The binder covers a patch of a cyanobacterial Crp/Fnr family transcriptional regulator where strands and loops meet short stretches of helix. Aromatic rings, prolines and positively charged arginines lie together on this surface. All structures and binding effects described here are predicted by computation, and none has been measured in a laboratory.

Target sequence: MSLVSITSATEAQEWRELCQWAEEHYRCRTFPKDVRIPTRPGLVYITQEGVVRLVSQTPERREVFVGFITAGFPFELSNPERFELKACTHADRTTVMWFYWQDLEQWPYLHQKIQENFRQQLQRKLLWLGNLGQRRAIDRLKGFLSLLIEEYGQPCEQGMYLPWPLTHAQIGDAIGATRVTVTRLLGSLRSKGFVQVLDQNLICIPNGVKLQPTPKKAASA

The binder is a 66-residue minibinder with two helices, and it starts as: MEEIKERLKKALKIINDAENEVQELQDIAEKENASDKVKKQLQETILELFEEFRIIDEVHHTLENE

Predicted complex (target, then binder):
Amino acid sequence: MSLVSITSATEAQEWRELCQWAEEHYRCRTFPKDVRIPTRPGLVYITQEGVVRLVSQTPERREVFVGFITAGFPFELSNPERFELKACTHADRTTVMWFYWQDLEQWPYLHQKIQENFRQQLQRKLLWLGNLGQRRAIDRLKGFLSLLIEEYGQPCEQGMYLPWPLTHAQIGDAIGATRVTVTRLLGSLRSKGFVQVLDQNLICIPNGVKLQPTPKKAASA
Amino acid sequence: MEEIKERLKKALKIINDAENEVQELQDIAEKENASDKVKKQLQETILELFEEFRIIDEVHHTLENE
Repeated sequence: MSLVSITSATEAQEWRELCQWAEEHYRCRTFPKDVRIPTRPGLVYITQEGVVRLVSQTPERREVFVGFITAGFPFELSNPERFELKACTHADRTTVMWFYWQDLEQWPYLHQKIQENFRQQLQRKLLWLGNLGQRRAIDRLKGFLSLLIEEYGQPCEQGMYLPWPLTHAQIGDAIGATRVTVTRLLGSLRSKGFVQVLDQNLICIPNGVKLQPTPKKAASA
Repeated sequence: MEEIKERLKKALKIINDAENEVQELQDIAEKENASDKVKKQLQETILELFEEFRIIDEVHHTLENE
């Protein structure tokens, strides 16, 4: 749940105070699209406006998309020796704030919601990890799209859509498939009416559609 | 210790203002179609100023906890 999704007057006041405090202490920056945000361990970042994509850089130097951090959501990254976790802006005029954990003690309701959100993010990443264990690329693609729409999807007349584009290469890197394979599999899902592509290459799951794993019987080894 | 904290806040403002000035230069470079190399160098400078701000802010944070 977004930190801007205010459930009480106290939370709304804390959010306004936190944003004002960040501005007064120069803890707020606005970036153009496709810029790496320099991050350090021990700092809590919050997307104030726009969207951040989280990326893992593998030892083979490929960047693997691992999620979005949208307005009102926090992130914290570490830099393990073999892998690099990065935050990159995914939209123009993306504004990010940052805090030490001690700073957040001034706002106990937001502090608690940030901790709850990190716990929820962990659960979502465990589901993502489980999806990567599926044997067939079509099932990994279906699960990937379902998880993204469930977490970030927005309603439209046609169904539920992901409000930011991902390239076929980005999808492929995220599910362990080639760009060509993703293009072919998405084409198949589109021809069967399970997926639509809207203007600006936005992926949509139409009304009434659920992306189900391929039945073992139908797969006929 | 209060004087050190006050001077650190002044340093933070100076770095913040420098970053803002380079952001203005980046906007001008875009409008005047500067080379890709110049645009990249300006973006890298902005990000480096942002990192220096954060490093100095870490010193200020350390002093606030003493």

Substitutions are always in the binder. Each mutant is made from, and compared with, the parent sequence, meaning the best design so far.

The first mutant is Q43F, in helix 2. The starting design has no reliable placement on the target, so we cannot say what Q43, or any of its other residues, touches. The substitution is predicted to be tolerated, with no real gain. Trading an amide for an aromatic ring leaves the placement unsettled, and the parent sequence stays.

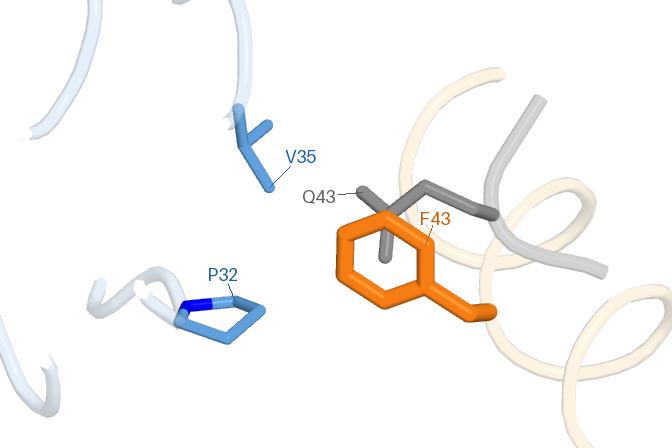
Q43F is shown with target P32 and V35, with the old side chain in gray, the new one in orange and target residues in blue. Here and below, any dashes link polar atoms that lie close in one sampled model; only those that persist from model to model count as bonds in the text.

E19R+E58R reverses a negative charge on each helix, at positions with unknown partners. The pair is predicted to be harmful and is dropped. No dependable contacts explain this, although added positive charge may be unwelcome near the target's arginines.

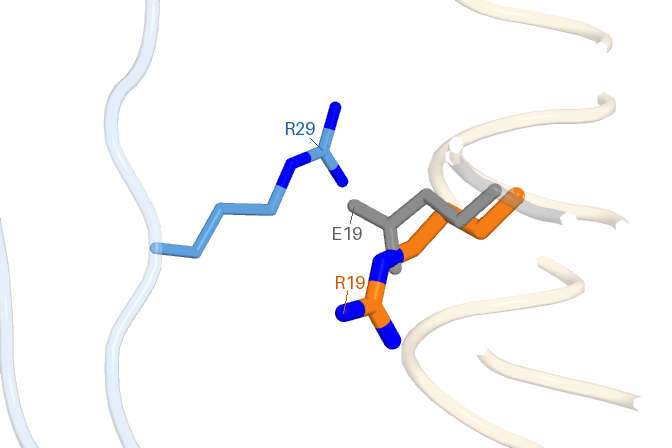
E19R is shown with target R29.

E19D keeps the charge of the same helix 1 glutamate but shortens it by one carbon. This is predicted to be harmless, though no improvement. The binder still has no defined position, and E19 is retained.

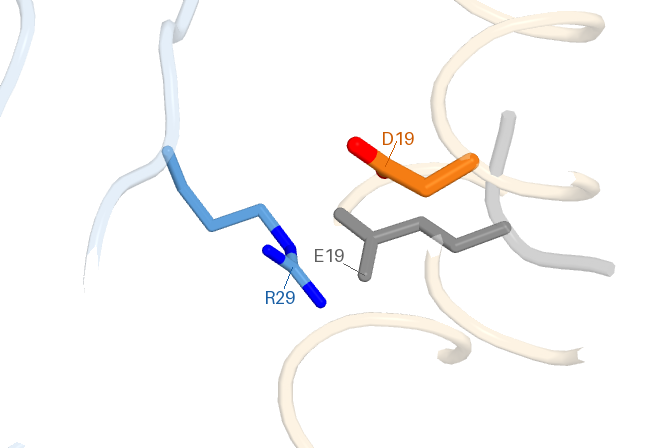
E19D is drawn beside target R29.

D57E+N65H lengthens an acid in helix 2 and replaces an asparagine near its end with histidine. The prediction is that both together are tolerated, leaving matters much as they were. The complex remains uncertain, and neither is kept.

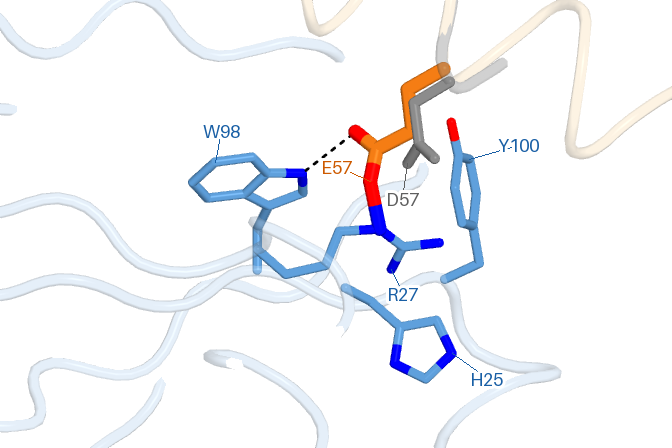
D57E is shown with target H25, R27, W98 and Y100.

F50N+N65Y removes an aromatic ring from the middle of helix 2 and adds one near the end. This mutant is predicted to be damaging and is set aside. Losing a large ring that could pack against the target is a plausible cause, but the two effects cannot be separated.

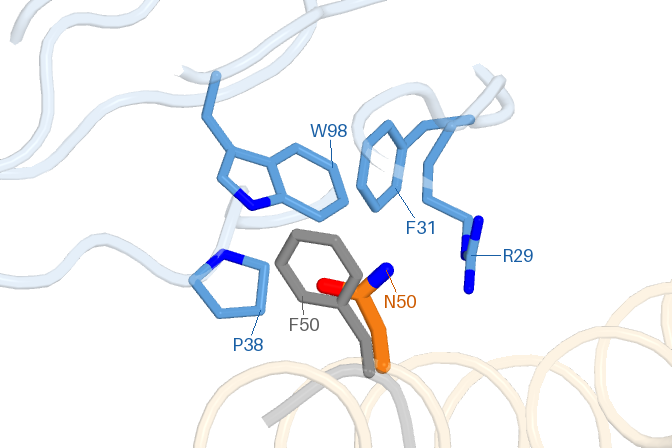
F50N is shown with target R29, F31, P38 and W98.

K31E+N65H combines a charge reversal in helix 1 with the histidine at binder position 65. It is predicted to be harmless but brings no benefit. Again no trustworthy interface emerges, and the parent sequence is unchanged.

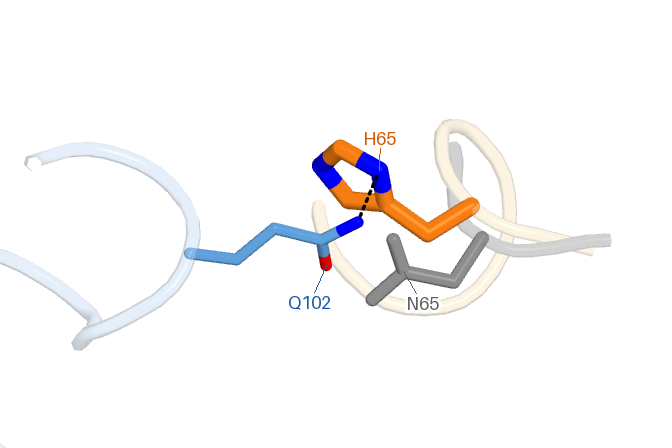
N65H is shown with target Q102.

D57T+E58D alters neighboring acids in helix 2, removing one charge and shortening the other side chain. The combination is predicted to be harmful and is discarded. There are no firm contacts to consult, but threonine and aspartate are both poor helix formers, and the charge or reach of the original acids may also matter.

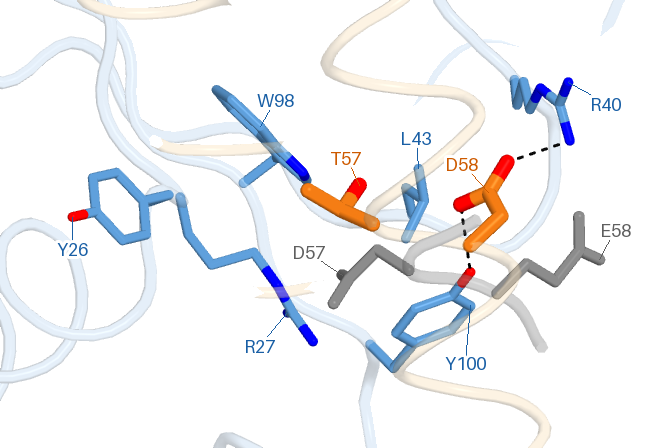
D57T and E58D are shown with target Y26, R27, R40, L43, W98 and Y100.

D57E, now alone, keeps the negative charge and extends its reach. It is predicted to be tolerated, without advantage or a settled placement, and is not adopted. Since D57E+N65H behaves similarly, the histidine appears to add little in that background.

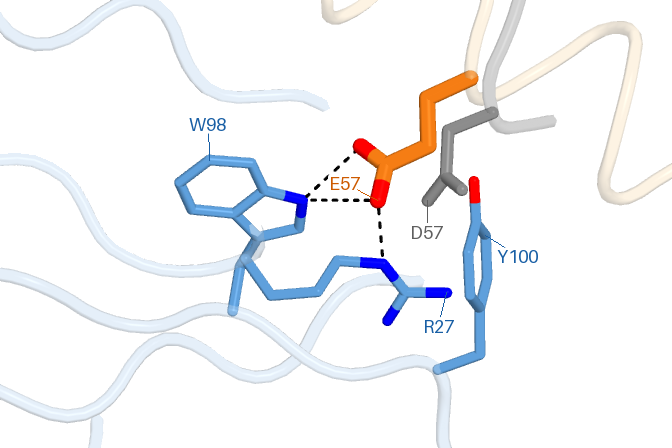
D57E is drawn with target R27, W98 and Y100.

I46Y+N65H pairs that histidine with a tyrosine in place of a branched aliphatic residue in helix 2. Neither old residue has known partners. The mutant is predicted to be strongly advantageous and becomes the parent sequence. The binder now takes a well-defined position, in which Y46 rests against target F31, while H65 touches target Q102 and hydrogen bonds to it. Ring-against-ring packing may help anchor the helix. The earlier N65H mutants point toward the tyrosine as the main cause, but I46Y is not tested alone and the two could cooperate.

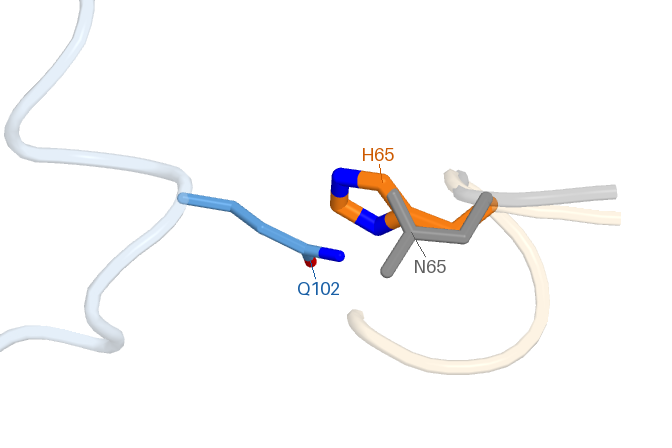
N65H is drawn beside target Q102.

F50Q replaces a binder phenylalanine that lies against target R29, P38 and W98. The substitution is predicted to be severely damaging, so F50 stays. With glutamine, the binder loses its defined placement altogether. A flexible amide probably cannot supply the flat face that suits proline and tryptophan, a reading consistent with F50N+N65Y.

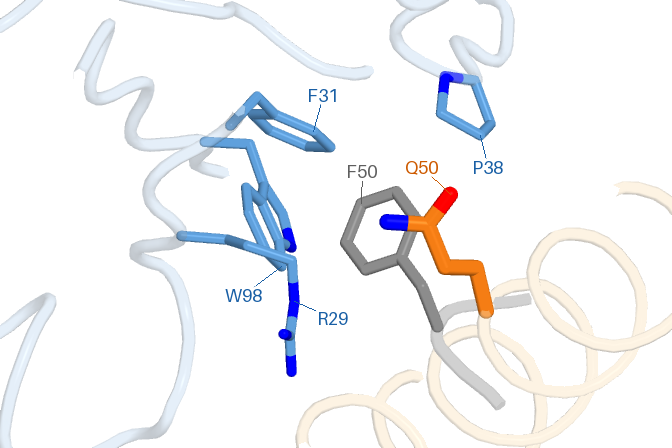
F50Q is shown with target R29, F31, P38 and W98.

Y46F+E58Q removes the hydroxyl from the ring touching target F31 and neutralizes the glutamate that forms a salt bridge with target R40. The pair is predicted to be harmless, with no net gain, and is not carried forward. F46 contacts target R29 and F31, and Q58 makes a hydrogen bond to target R40 and a backbone hydrogen bond with target Y100. Binder N16, N20 and Q23 gain hydrogen bonds to target R29, and binder R54 no longer sits close to the like charge of target R40. The ring seems to matter more than its hydroxyl, and hydrogen bonds may compensate for the salt bridge.

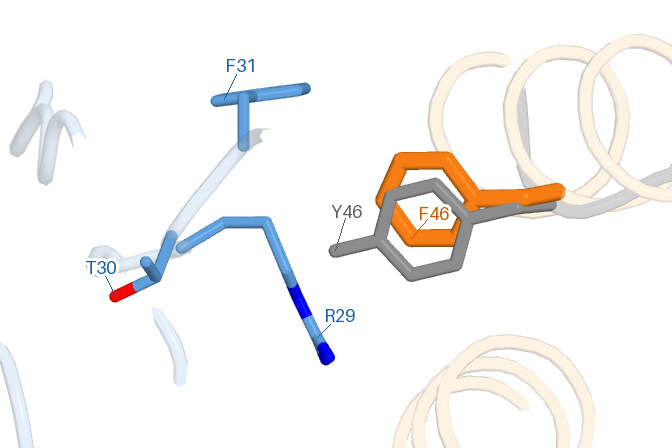
Y46F is shown with target R29, T30 and F31.

L47A+E58S shrinks a leucine that touches target V35 and P38, along with the glutamate paired with target R40. This is predicted to be damaging, and the parent sequence stands. A47 makes no lasting contact, and S58 has only a backbone hydrogen bond with target Y100. Both side chains are probably too short to reach the former partners, and either loss could be responsible.

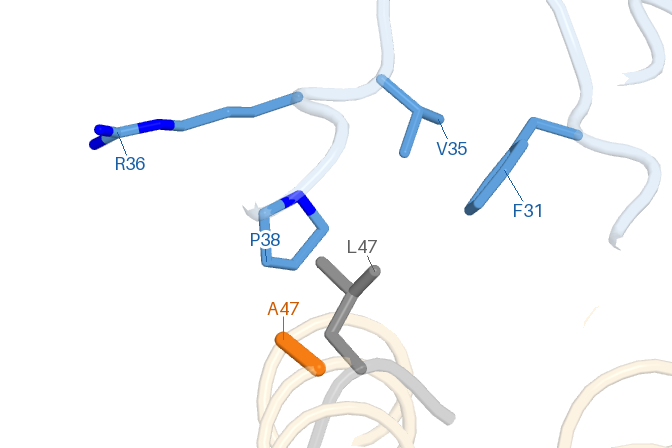
L47A is shown with target F31, V35, R36 and P38.

Q43L+R54L places two leucines in helix 2. The old glutamine touches target V35, while the old arginine lies against target W98 and R40, bringing positive charges together. The mutant is predicted to be helpful and becomes the parent sequence. Binder L43 meets target P32 and V35, and L54 meets target P38, R40 and W98. In addition, binder Y46 hydrogen bonds to the backbone of target T30, and F50 reaches target F31. Relief of charge repulsion and better nonpolar packing are both likely contributors, though neither leucine can be credited alone.

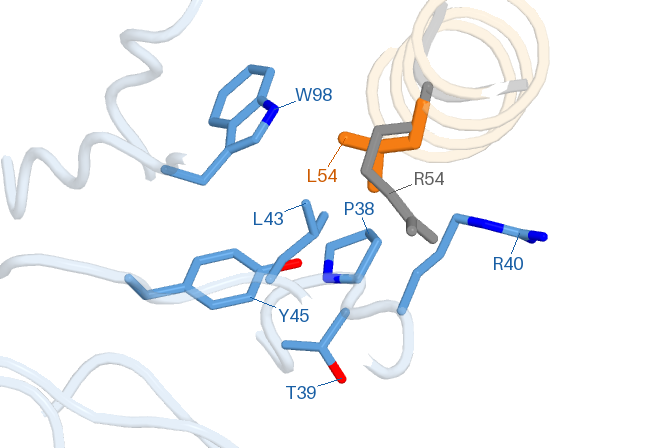
R54L is shown with target P38, T39, R40, L43, Y45 and W98.

H61F changes a helix 2 histidine that contacts target Y100 and Q102 and hydrogen bonds to the latter. It is predicted to be tolerated, with little difference, and H61 remains. Phenylalanine touches the same residues without the hydrogen bond, suggesting that either ring serves here.

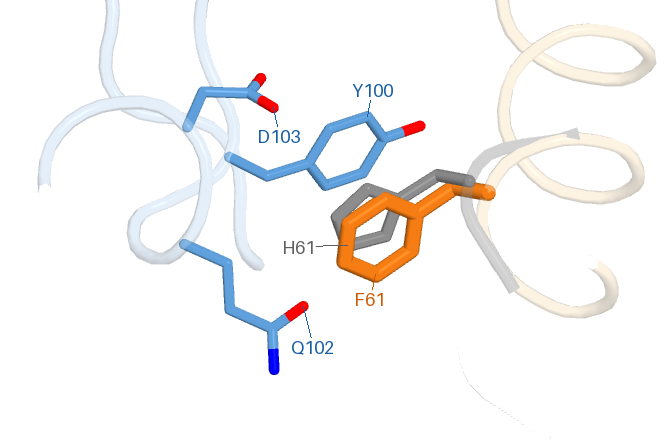
H61F is shown with target Y100, Q102 and D103.

F50H puts a smaller, polar ring where phenylalanine sits among target R29, F31, P38 and W98. The substitution is predicted to be advantageous and joins the parent sequence. Histidine keeps all those partners. Binder N16 and N20 gain hydrogen bonds to target R29, and Y46 now leans on that arginine too, while L47 loses target V35 and E58 loses its backbone hydrogen bond with target Y100. Unlike glutamine or asparagine, histidine preserves an aromatic face, and its polarity may better suit the hydrogen-bonding groups gathered around target R29.

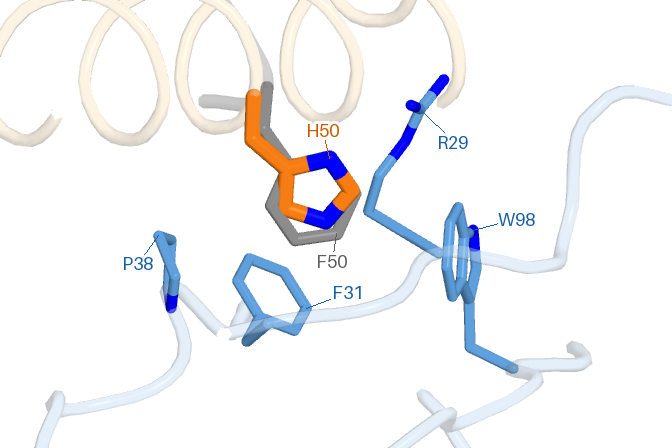
F50H is shown with target R29, F31, P38 and W98.

H61F is made again in this new background, where the histidine touches only target Y100. It is predicted to be harmless but no better, and is not kept. F61 contacts target Y100 and Q102, while binder L54 loses target P38, so small gains and losses may cancel.

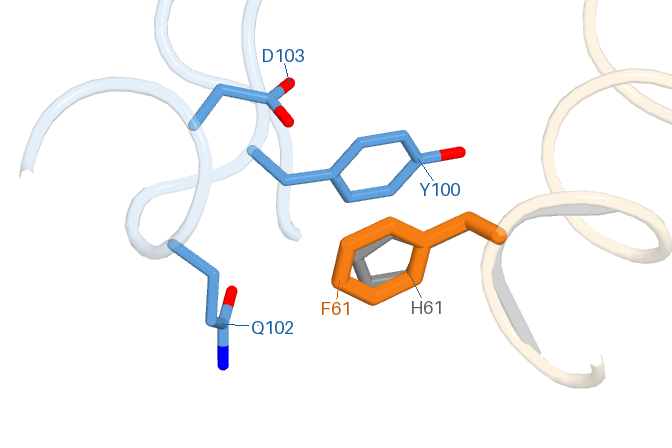
H61F is drawn beside target Y100, Q102 and D103.

V38I+H61F repeats that exchange next to target Y100 and enlarges a helix 2 valine that has no persistent target contact. The pair is predicted to be tolerated, with no advance on the parent sequence, which stays. I38 also stays clear of the target, and the contacts shift as they do for H61F alone, so the extra methyl group appears to matter little.

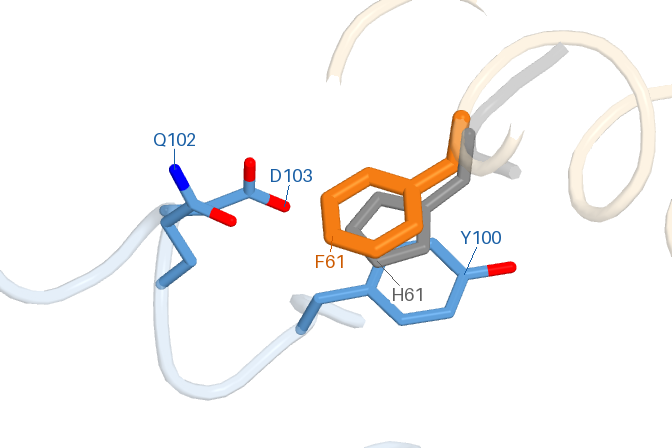
H61F appears with target Y100, Q102 and D103.

I4L+E48K swaps one aliphatic residue for another in helix 1 and reverses a charge in helix 2. Neither original residue engages the target steadily. The mutant is predicted to be harmless, essentially neutral, and is not adopted. The new side chains likewise find no partner, which probably explains the indifference, although binder L54 again loses target P38.

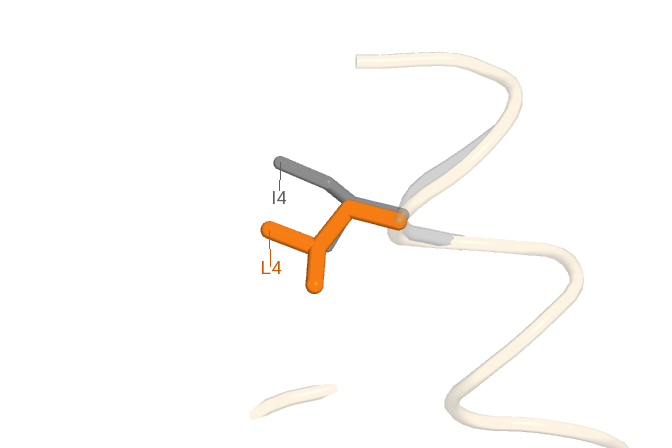
I4L is shown with no target residue near enough to draw.

The best design overall carries Q43L+I46Y+F50H+R54L+N65H. It has a confidently modelled interface and is predicted to be a large improvement on the start. Its sequence is: MEEIKERLKKALKIINDAENEVQELQDIAEKENASDKVKKQLLETYLELHEEFLIIDEVHHTLEHE

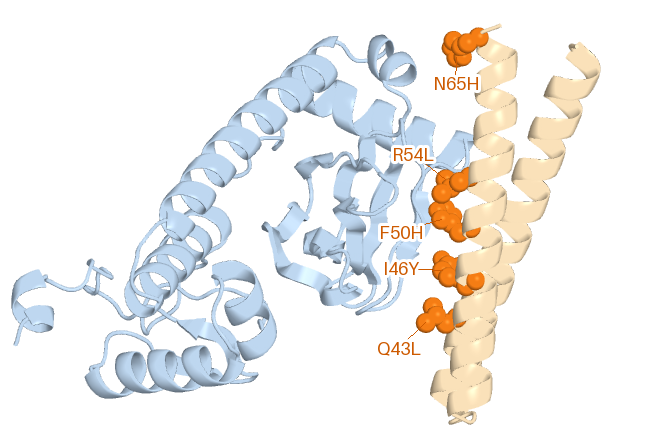
The whole final complex is shown with the target in pale blue, the binder in pale orange and side chains that differ from the start as orange spheres.

For this target, the predictions favor a helix that lays rings and leucines across target F31, P32, V35, P38 and W98. Binder position 46 suits an aromatic ring, either tyrosine or, alongside E58Q, phenylalanine. Position 50 also calls for a ring, with histidine preferred to phenylalanine. Leucines at binder positions 43, 47 and 54 extend this core, and binder F53 rests against target Y26 and W98.

Around the core, the predictions favor acids and amides facing the target's arginines. Binder E19, D57 and E58 form salt bridges with target R29, R27 and R40 respectively, and binder N16 and N20 hydrogen bond to target R29. Position 58 seems to need a polar side chain as long as glutamate or glutamine. Position 61 accepts histidine or phenylalanine, while H65 is not among the final contacts, so its contribution is uncertain.

The clearest thing to avoid is an amide in place of the ring at binder position 50. On the less direct evidence of paired substitutions, the predictions also disfavor short side chains at positions 47 and 58, and arginine at positions 19, 54 and 58, where it would face the target's own positive charges.